Design review of an antibody Fv against a Neisseria YafQ family toxin

The starting design is an antibody Fv modelled against a Neisseria type II toxin-antitoxin system toxin of the YafQ family. All structures and binding effects here are computed, and none is measured.

Target sequence: MLGNDWITVAGCLINGEPIPEKYKDHSLTGNYYGYRECHIRPNMLLTYGQDGDEICLLRLGISDKV

Starting design: VH: QVQLQESGPGLVKPSETLSLTCTVSGGSSSISSYYWGWIRQPPGKGLEWIGSIVADGSAYYNPSLKSRVTISVDTSKNQFSLKMNSMTAADTAVYYCARATFVLARRSSPSLSIAFDYWGQGTLVTVSS VL: QSALTQPPSVSGAPGQRVAISCTGSSADIGAGSSVHWYQQLPRTAPKLLIYGNSRRPSGVPDRFSGSQSGTSASLVITGLQPEDEADYFCQSSNISSMRSVFGTGTKVTVL

Modelled complex:
């Protein structure tokens, strides 16, 4: 189960609210310029587009490091 | 470009367990980076979502099938798998694996939803008595 | 889990307009979710046709359009072409449960 952290972050994205600092939301660079990333859990990353796009696609992945 | 390929037996005996594997390849696709699903289609009928998995092992299932379905992931092989127990003739279908992506709509109708953007070719599984 | 309801078939002559409805409960279609559509040509896998209610992936002609209102969604094909003869499925999801549900499917016949 992804749990309450997923529900919290998803709610923030839907409502356009700031993602809480504990999820370490930050901008990406290079090939992913214009995208943001946050940690749903220490080993789980959500990559999403910045504001400006009305509809955007998100990636949910795992990381070896946190 | 990402490619998905189902593999496994095409024939299963009644009451036995179906085991299918989906191999993900192409591009820089990594099973670690997406949500992955199994969908089936009985011949001449509609699509039924079986379940989906995140690469951390978090799996979600159609409530009507949950008691006999297990989905798993092997990140080292870039594969995810389906096991379905107690197969019957009603389970005869083409089985598809698919990549799921999240769709965020913001302004006019805020929502977050799941779409299946890449599909394997499908594999027919026949349950023969 | 109940499938979303679609008409079993619709038909039209080349150049005409057809519309396919997709209805569900408020839990399946409503606030906080979007409807996606798939085209399935004979003996092929489904292909994503419309996502986020109304957005077309690259390569999908603008004669395909989608909308959602209340607990219903609609796919409209204008300027119907012979190659549009296929099965069409709607699909929704619930992000809290991470579940997905497909519609019953609609066969489009080009007369």
């Amino acid at each position: 189960m992804l749990g309450n952290d997923w529900i919290t972050v998803a709610g923030c994205l839907i409502n356009g609210e700031p993602i809480p600092e504990k999820y370490k939301d930050h901008s990406l660079t290079g090939n992913y310029y214009g995208y943001r990333e946050c940690h749903i859990r220490p080993n789980m990353l959500l990559t999403y587009g910045q504001d400006g796009d009305e509809i955007c696609l998100l990636r949910l992945g795992i990381s070896d490091k946190v | 470009q990402v490619q998905l390929q189902e593999s496994g037996p095409g024939l299963v005996k009644p009451s036995e367990t179906l085991s299918l594997t989906c191999t993900v390849s192409g591009g820089s696709s990594s099973i670690s980076s997406y949500y992955w699903g199994w969908i089936r289609q009985p011949p001449g009928k509609g699509l039924e979502w079986i379940g989906s998995i995140v690469a951390d092992g978090s799996a979600y299932y159609n409530p009507s099938l949950k008691s006999r379905v297990t989905i798993s992931v092997d990140t080292s092989k870039n594969q995810f798998s389906l096991k379905m127990n107690s197969m019957t003739a009603a389970d005869t279908a083409v089985y598809y694996c698919a990549r799921a992506t999240f769709v965020l709509a913001r302004r006019s109708s805020p929502s977050l939803s799941i779409a299946f953007d890449y599909w394997g070719q499908g594999t027919l599984v026949t349950v023969s008595s | 889990q109940s499938a979303l309801t679609q008409p079993p078939s619709v038909s039209g002559a080349p150049g005409q307009r057809v519309a396919i409805s997709c209805t569900g409960s408020s839990a399946d279609i409503g606030a906080g979710s979007s409807v996606h559509w798939y085209q399935q040509l004979p003996r092929t896998a489904p292909k994503l046709l419309i996502y986020g209610n109304s957005r077309r992936p690259s390569g999908v002609p603008d004669r395909f359009s989608g909308s959602q209102s209340g607990t219903s969604a609609s796919l409209v094909i204008t300027g119907l072409q012979p190659e549009d003869e296929a099965d069409y499925f709607c699909q929704s999801s619930n992000i809290s449960s991470m579940r997905s549900v497909f519609g019953t499917g609609t066969k489009v016949t080009v007369l």

Numbering is sequential along each chain. Heavy-chain CDR-H3 runs along the target's Glu54 to Leu58, pairing backbone to backbone, while its Phe102, Leu104 and Leu112 cover a hydrophobic patch including target Trp6, Ile14 and Leu58. CDR-H1 and CDR-H2 lie around target Leu60 and Ile62, and the light chain reaches target Trp6 and Ile55.

Candidate 1. Heavy-chain T101I with light-chain S96L improves predicted binding. Heavy-chain Ile101 trades a hydrogen bond to the target's Leu58 backbone for contact with its Leu57, and light-chain Leu96 newly reaches target Ile7. Either hydrophobic pairing could explain the gain. This becomes the current lead.

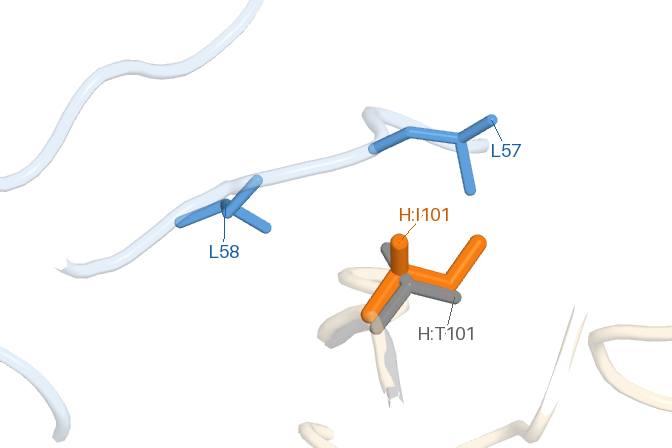
Heavy-chain T101I beside target Leu57 and Leu58, with the old side chain gray, the new one orange and target residues blue. In every panel, a dashed line is a polar contact in that particular model; only those that persist from model to model count as bonds in the text.

Candidate 2. Heavy-chain A55M/L104F/R106N with light-chain Y51I sharply reduces predicted binding. No reliable pose emerges. In the lead, heavy-chain Leu104 sits among target Leu13, Ile14, Cys56 and Leu58, where a ring may fit poorly, and heavy-chain Arg106 forms a salt bridge with target Asp51 that asparagine cannot.

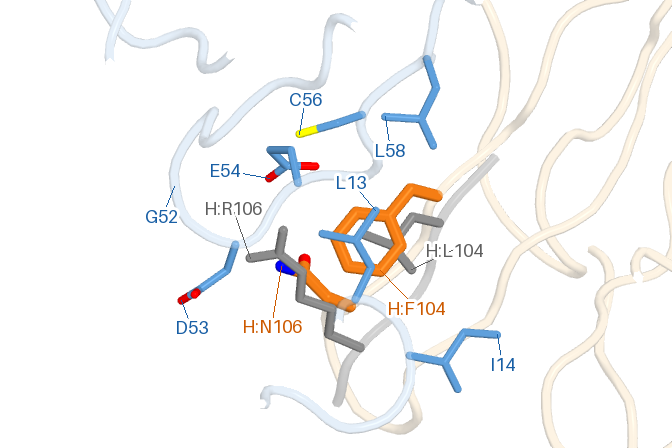
Heavy-chain L104F/R106N near target Leu13, Ile14, Glu54 and Cys56.

Candidate 3. With heavy-chain D56Y/A105Y/L112F, predicted affinity is far lower. The complex cannot be modelled confidently. Tyrosine removes the charge pairing heavy-chain Asp56 with target Arg41, and three added rings may crowd the interface.

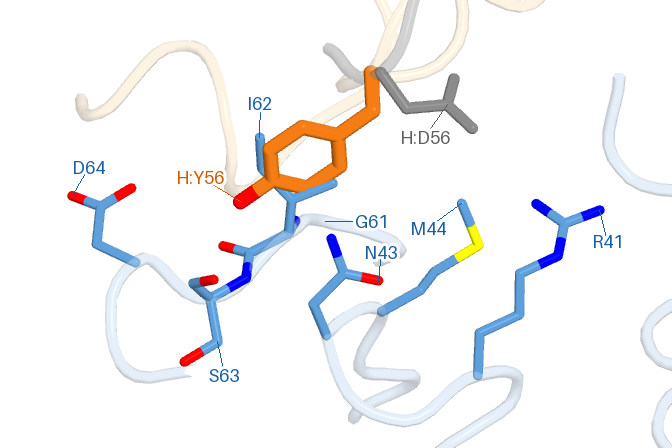
Heavy-chain D56Y, laid onto the earlier design's pose, near target Arg41, Met44 and Ile62.

Candidate 4. Heavy-chain Y35E/Y60W/F102R causes a large drop in predicted binding. The pose is uncertain. Heavy-chain Phe102 normally lies against target Trp6, Leu58 and Leu60, a nonpolar setting that probably disfavors arginine, though the other substitutions may contribute.

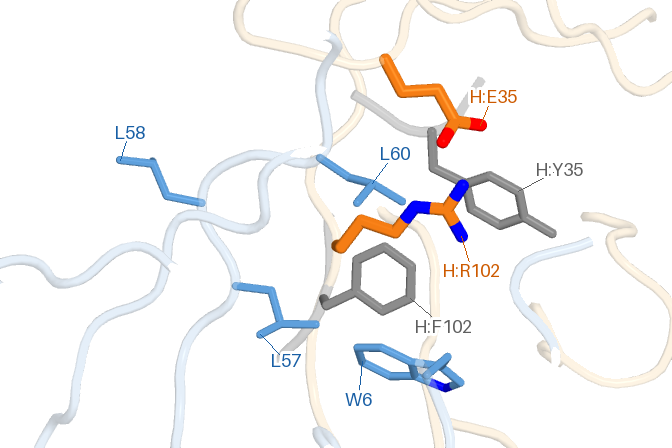
Heavy-chain F102R/Y35E near target Trp6, Leu58 and Leu60.

Candidate 5. Heavy-chain V103T/A105T/S108G lowers predicted affinity. Heavy-chain Thr105 gains a hydrogen bond to target Glu54, but Thr103 loses valine's contact with target Leu57. Backbone bonds to target Glu54 and Cys56 give way to one with Ile55, suggesting that the loop slips along the strand.

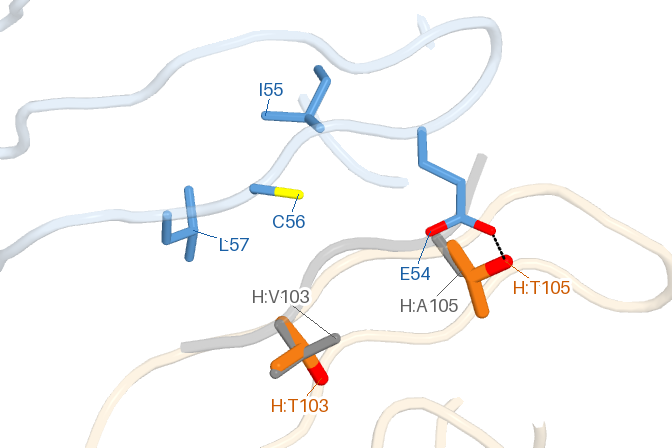
Heavy-chain V103T/A105T along target Glu54 to Leu57.

Candidate 6. Heavy-chain S33Q/V54L/A105I/A115S leaves predicted binding essentially unchanged. Heavy-chain Gln33 hydrogen-bonds to target Arg59, and Leu54 reaches target Leu2 and Leu60. Lost light-chain contacts with target Ile55 and Trp6 may offset these gains. The current lead stays.

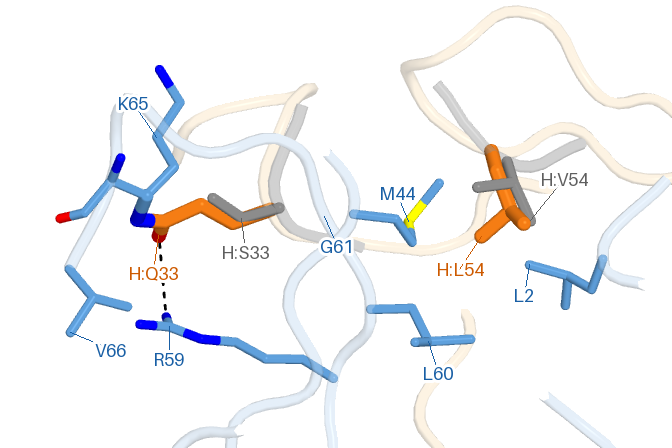
Heavy-chain S33Q/V54L near target Leu2, Arg59 and Leu60.

Candidate 7. For heavy-chain S58V/A105R/R107K with light-chain R55H, predicted binding is reduced. Heavy-chain Arg105 and Lys107 form salt bridges with target Glu54 and Asp53, respectively, but hydrogen bonds to the backbone of target Met1 and Leu60 disappear. The new charge pairs apparently do not compensate.

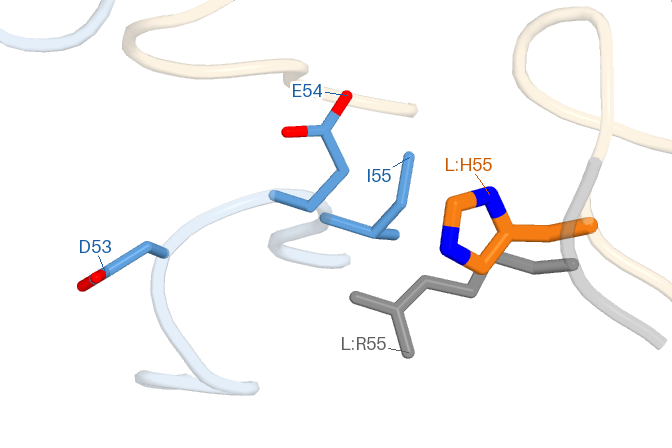
Light-chain R55H beside target Asp53, Glu54 and Ile55.

Candidate 8. Heavy-chain Y34K/S111A with light-chain R55Y/L96I gives much lower predicted affinity. No dependable structure results. Heavy-chain Tyr34 rests against target Arg59 in the lead, so lysine could bring like charges together, although this substitution is not isolated.

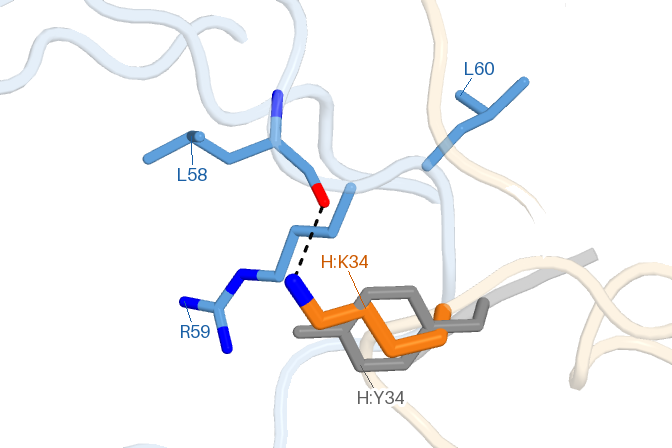
Heavy-chain Y34K near target Leu58, Arg59 and Leu60.

Candidate 9. Heavy-chain S32R with light-chain L96P reduces predicted binding. Heavy-chain Arg32 keeps its hold on target Ile62 and adds a salt bridge to target Asp64. Light-chain Pro96, however, loses target Ile7, and that hydrophobic contact may matter more.

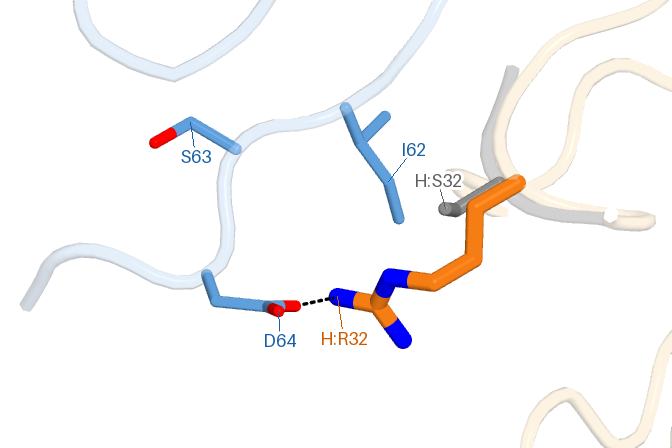
Heavy-chain S32R near target Ile62 and Asp64.

Candidate 10. Under heavy-chain F102Y/P110V, predicted binding falls steeply. The Fv finds no convincing placement. Tyrosine may push a hydroxyl into the nonpolar site at target Trp6, Leu58 and Leu60, while losing proline could loosen the loop.

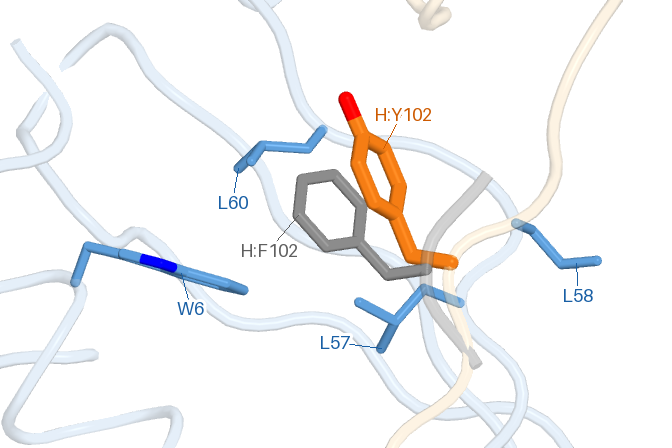
Heavy-chain F102Y among target Trp6, Leu58 and Leu60.

Candidate 11. Heavy-chain S33T/I101V/F102W/P110R greatly reduces predicted binding. Heavy-chain Trp102 keeps phenylalanine's contacts, but Val101 only grazes target Leu57, and contacts with target Ile7 and Ile62 are lost. The larger ring may be accommodated at the expense of the surrounding fit.

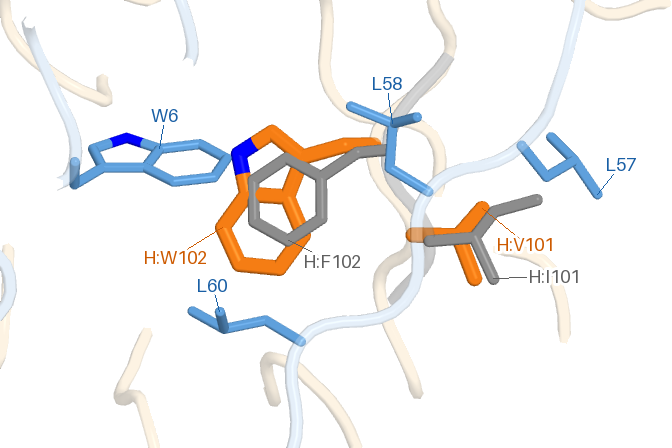
Heavy-chain F102W/I101V near target Trp6, Leu57, Leu58 and Leu60.

Candidate 12. Predicted affinity for heavy-chain Y60A/L104I is far lower. The binding mode is unresolved. Alanine removes the ring that meets target Leu2, and isoleucine branches closer to the backbone than leucine, possibly spoiling the fit near target Leu13 and Ile14.

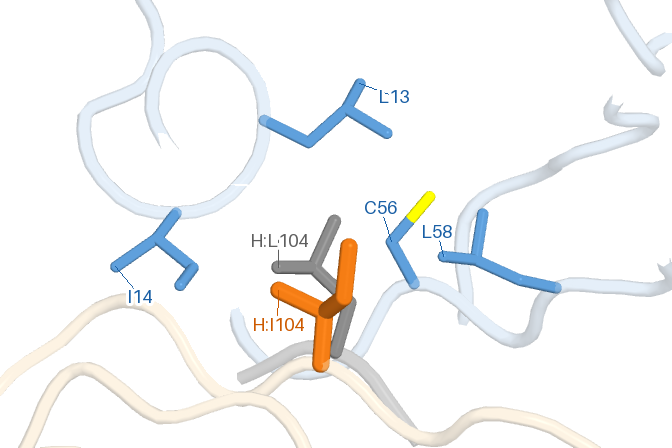
Heavy-chain L104I among target Leu13, Ile14, Cys56 and Leu58.

Candidate 13. Heavy-chain I101E/S109P/S113P with light-chain M98F strongly reduces predicted binding. Without a trustworthy pose, the cause is unclear. Glutamate puts a charge where isoleucine meets target Leu57, and two prolines may distort CDR-H3.

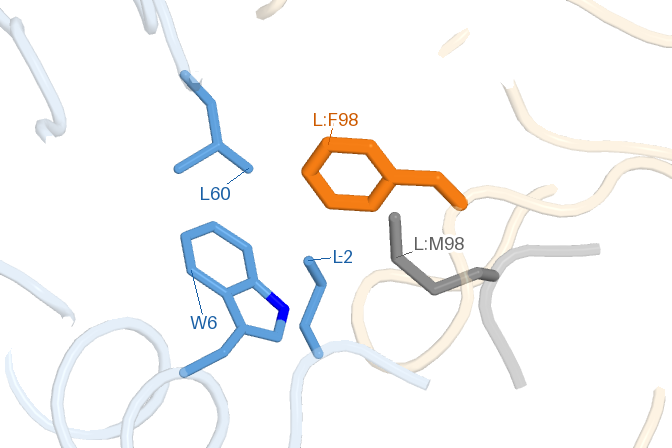
Light-chain M98F near target Leu2, Trp6 and Leu60.

Candidate 14. Heavy-chain Y35M/A105V with light-chain M98F raises predicted affinity. Light-chain Phe98 keeps target Leu2 and Trp6 and adds Leu60, suggesting that candidate 13's drop involves its heavy-chain substitutions. Heavy-chain Met35 takes over Tyr34's backbone bond to target Leu60, and the CDR-H3 tip gains hydrogen bonds to target Asp53 and Glu54. All three substitutions carry forward as the current lead.

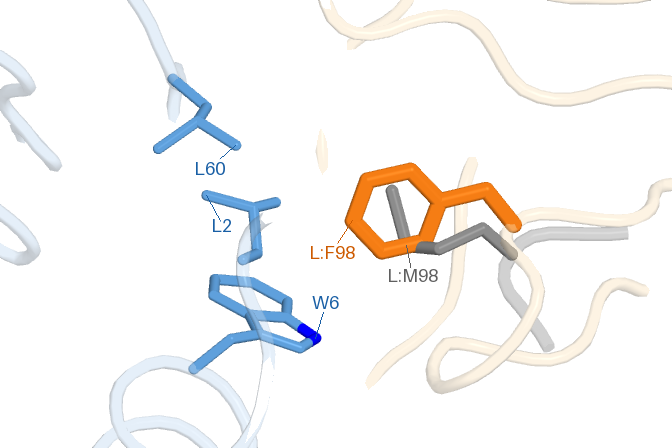
Light-chain M98F beside target Leu2, Trp6 and Leu60.

Candidate 15. With heavy-chain S58G/V103T and light-chain F98L, predicted binding is reduced. Light-chain Leu98 no longer reaches target Leu60. Heavy-chain Thr103 still touches target Leu57, but as in candidate 5, its hydroxyl may suit that neighbor poorly.

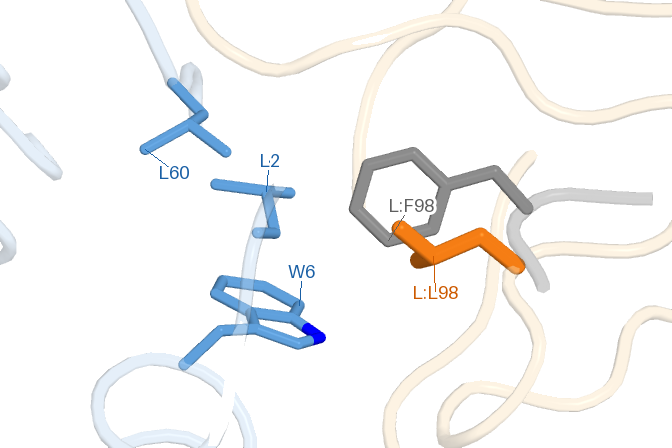
Light-chain F98L near target Leu2, Trp6 and Leu60.

Candidate 16. Heavy-chain V54L with light-chain R55Q/P57S/S97T improves predicted binding. Heavy-chain Leu54 spans target Leu2, Met44 and Leu60, where valine meets only Leu60, although light-chain Phe98 loses Leu60. Light-chain Gln55 keeps target Ile55 but gives up a salt bridge to Asp53; the other two positions make no lasting contact. Fuller hydrophobic coverage may help, but V54L also appears in the neutral candidate 6, so credit is uncertain. This is now the current lead.

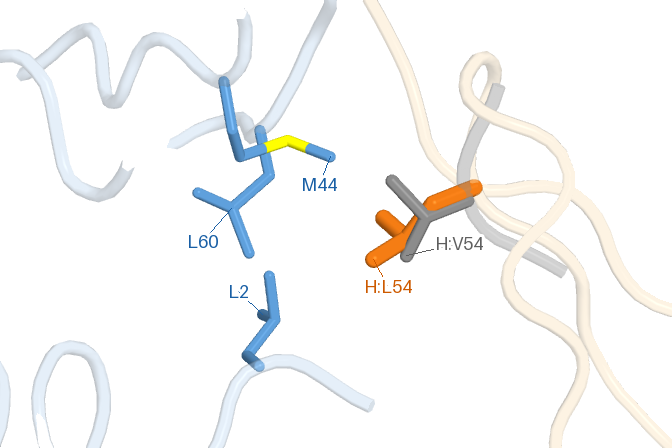
Heavy-chain V54L among target Leu2, Met44 and Leu60.

Candidate 17. Heavy-chain S33Q/V105I/S108P with light-chain L96I gives lower predicted affinity. Heavy-chain Gln33 again hydrogen-bonds to target Arg59, but Pro108 loses serine's bonds to target Glu54, and heavy-chain Arg106 loses contacts nearby. A disturbed loop tip is a plausible cause.

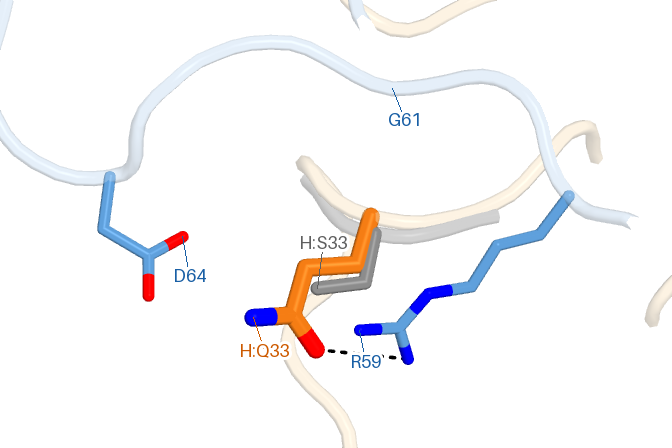
Heavy-chain S33Q near target Arg59, Gly61 and Asp64.

Candidate 18. Heavy-chain F102Y/R106K/S109G reduces predicted binding by a wide margin. Heavy-chain Tyr102 retains phenylalanine's contacts, and Lys106 forms a salt bridge with target Asp51. Some contacts with target Met44 and Leu57 disappear, but these hardly explain so large a drop. A poorly accommodated hydroxyl would fit candidate 10 too.

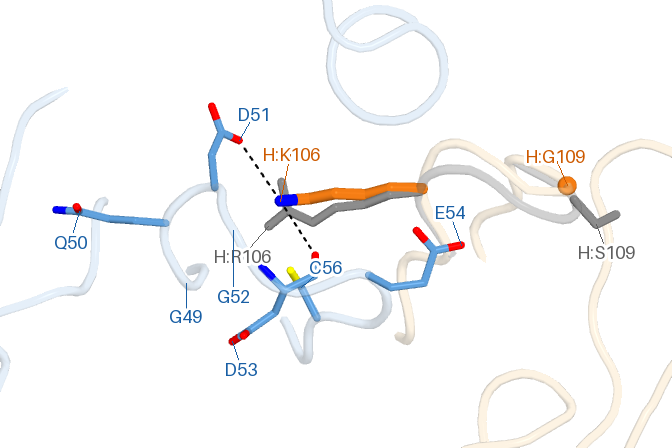
Heavy-chain R106K/S109G near target Asp51, Asp53, Glu54 and Cys56.

Candidate 16 is the best overall, carrying heavy-chain Y35M/V54L/T101I/A105V and light-chain R55Q/P57S/S96L/S97T/M98F. Its predicted binding is far better than the starting design's, and its interface is modelled with moderate confidence.

Final design: VH: QVQLQESGPGLVKPSETLSLTCTVSGGSSSISSYMWGWIRQPPGKGLEWIGSILADGSAYYNPSLKSRVTISVDTSKNQFSLKMNSMTAADTAVYYCARAIFVLVRRSSPSLSIAFDYWGQGTLVTVSS VL: QSALTQPPSVSGAPGQRVAISCTGSSADIGAGSSVHWYQQLPRTAPKLLIYGNSQRSSGVPDRFSGSQSGTSASLVITGLQPEDEADYFCQSSNILTFRSVFGTGTKVTVL

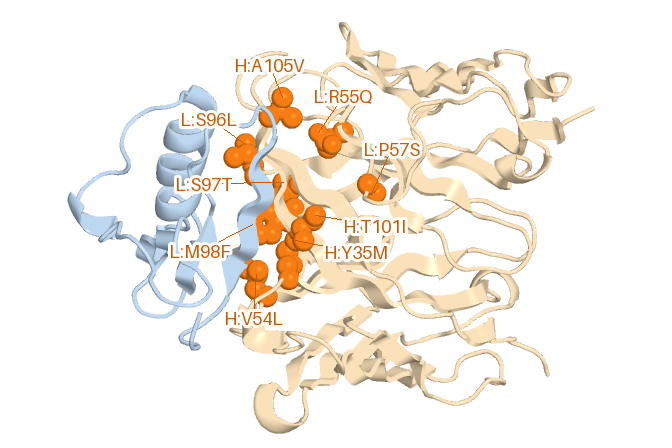
The final complex, with the target pale blue, the binder pale orange and side chains that differ from the start as orange spheres.

The predictions favor a CDR-H3 that pairs with the target's backbone at Glu54, Cys56 and Leu58, anchored by heavy-chain Phe102 and Leu104. Every candidate replacing either anchor has much lower predicted affinity, though always alongside other substitutions. The same holds for heavy-chain Tyr60.

Around this core, the predictions favor nonpolar side chains: heavy-chain Ile101 and Val103 against target Leu57, heavy-chain Leu112 against target Trp6 and Ile14, light-chain Leu96 against target Ile7, and heavy-chain Leu54 and light-chain Phe98 around target Leu2. The acidic stretch from target Asp51 to Glu54 suits the hydrogen bonding of heavy-chain Arg106, Arg107 and Ser108. The predictions argue against charges or hydroxyls in the hydrophobic core, new prolines in CDR-H3, and peripheral salt bridges gained at the cost of packing or backbone bonds.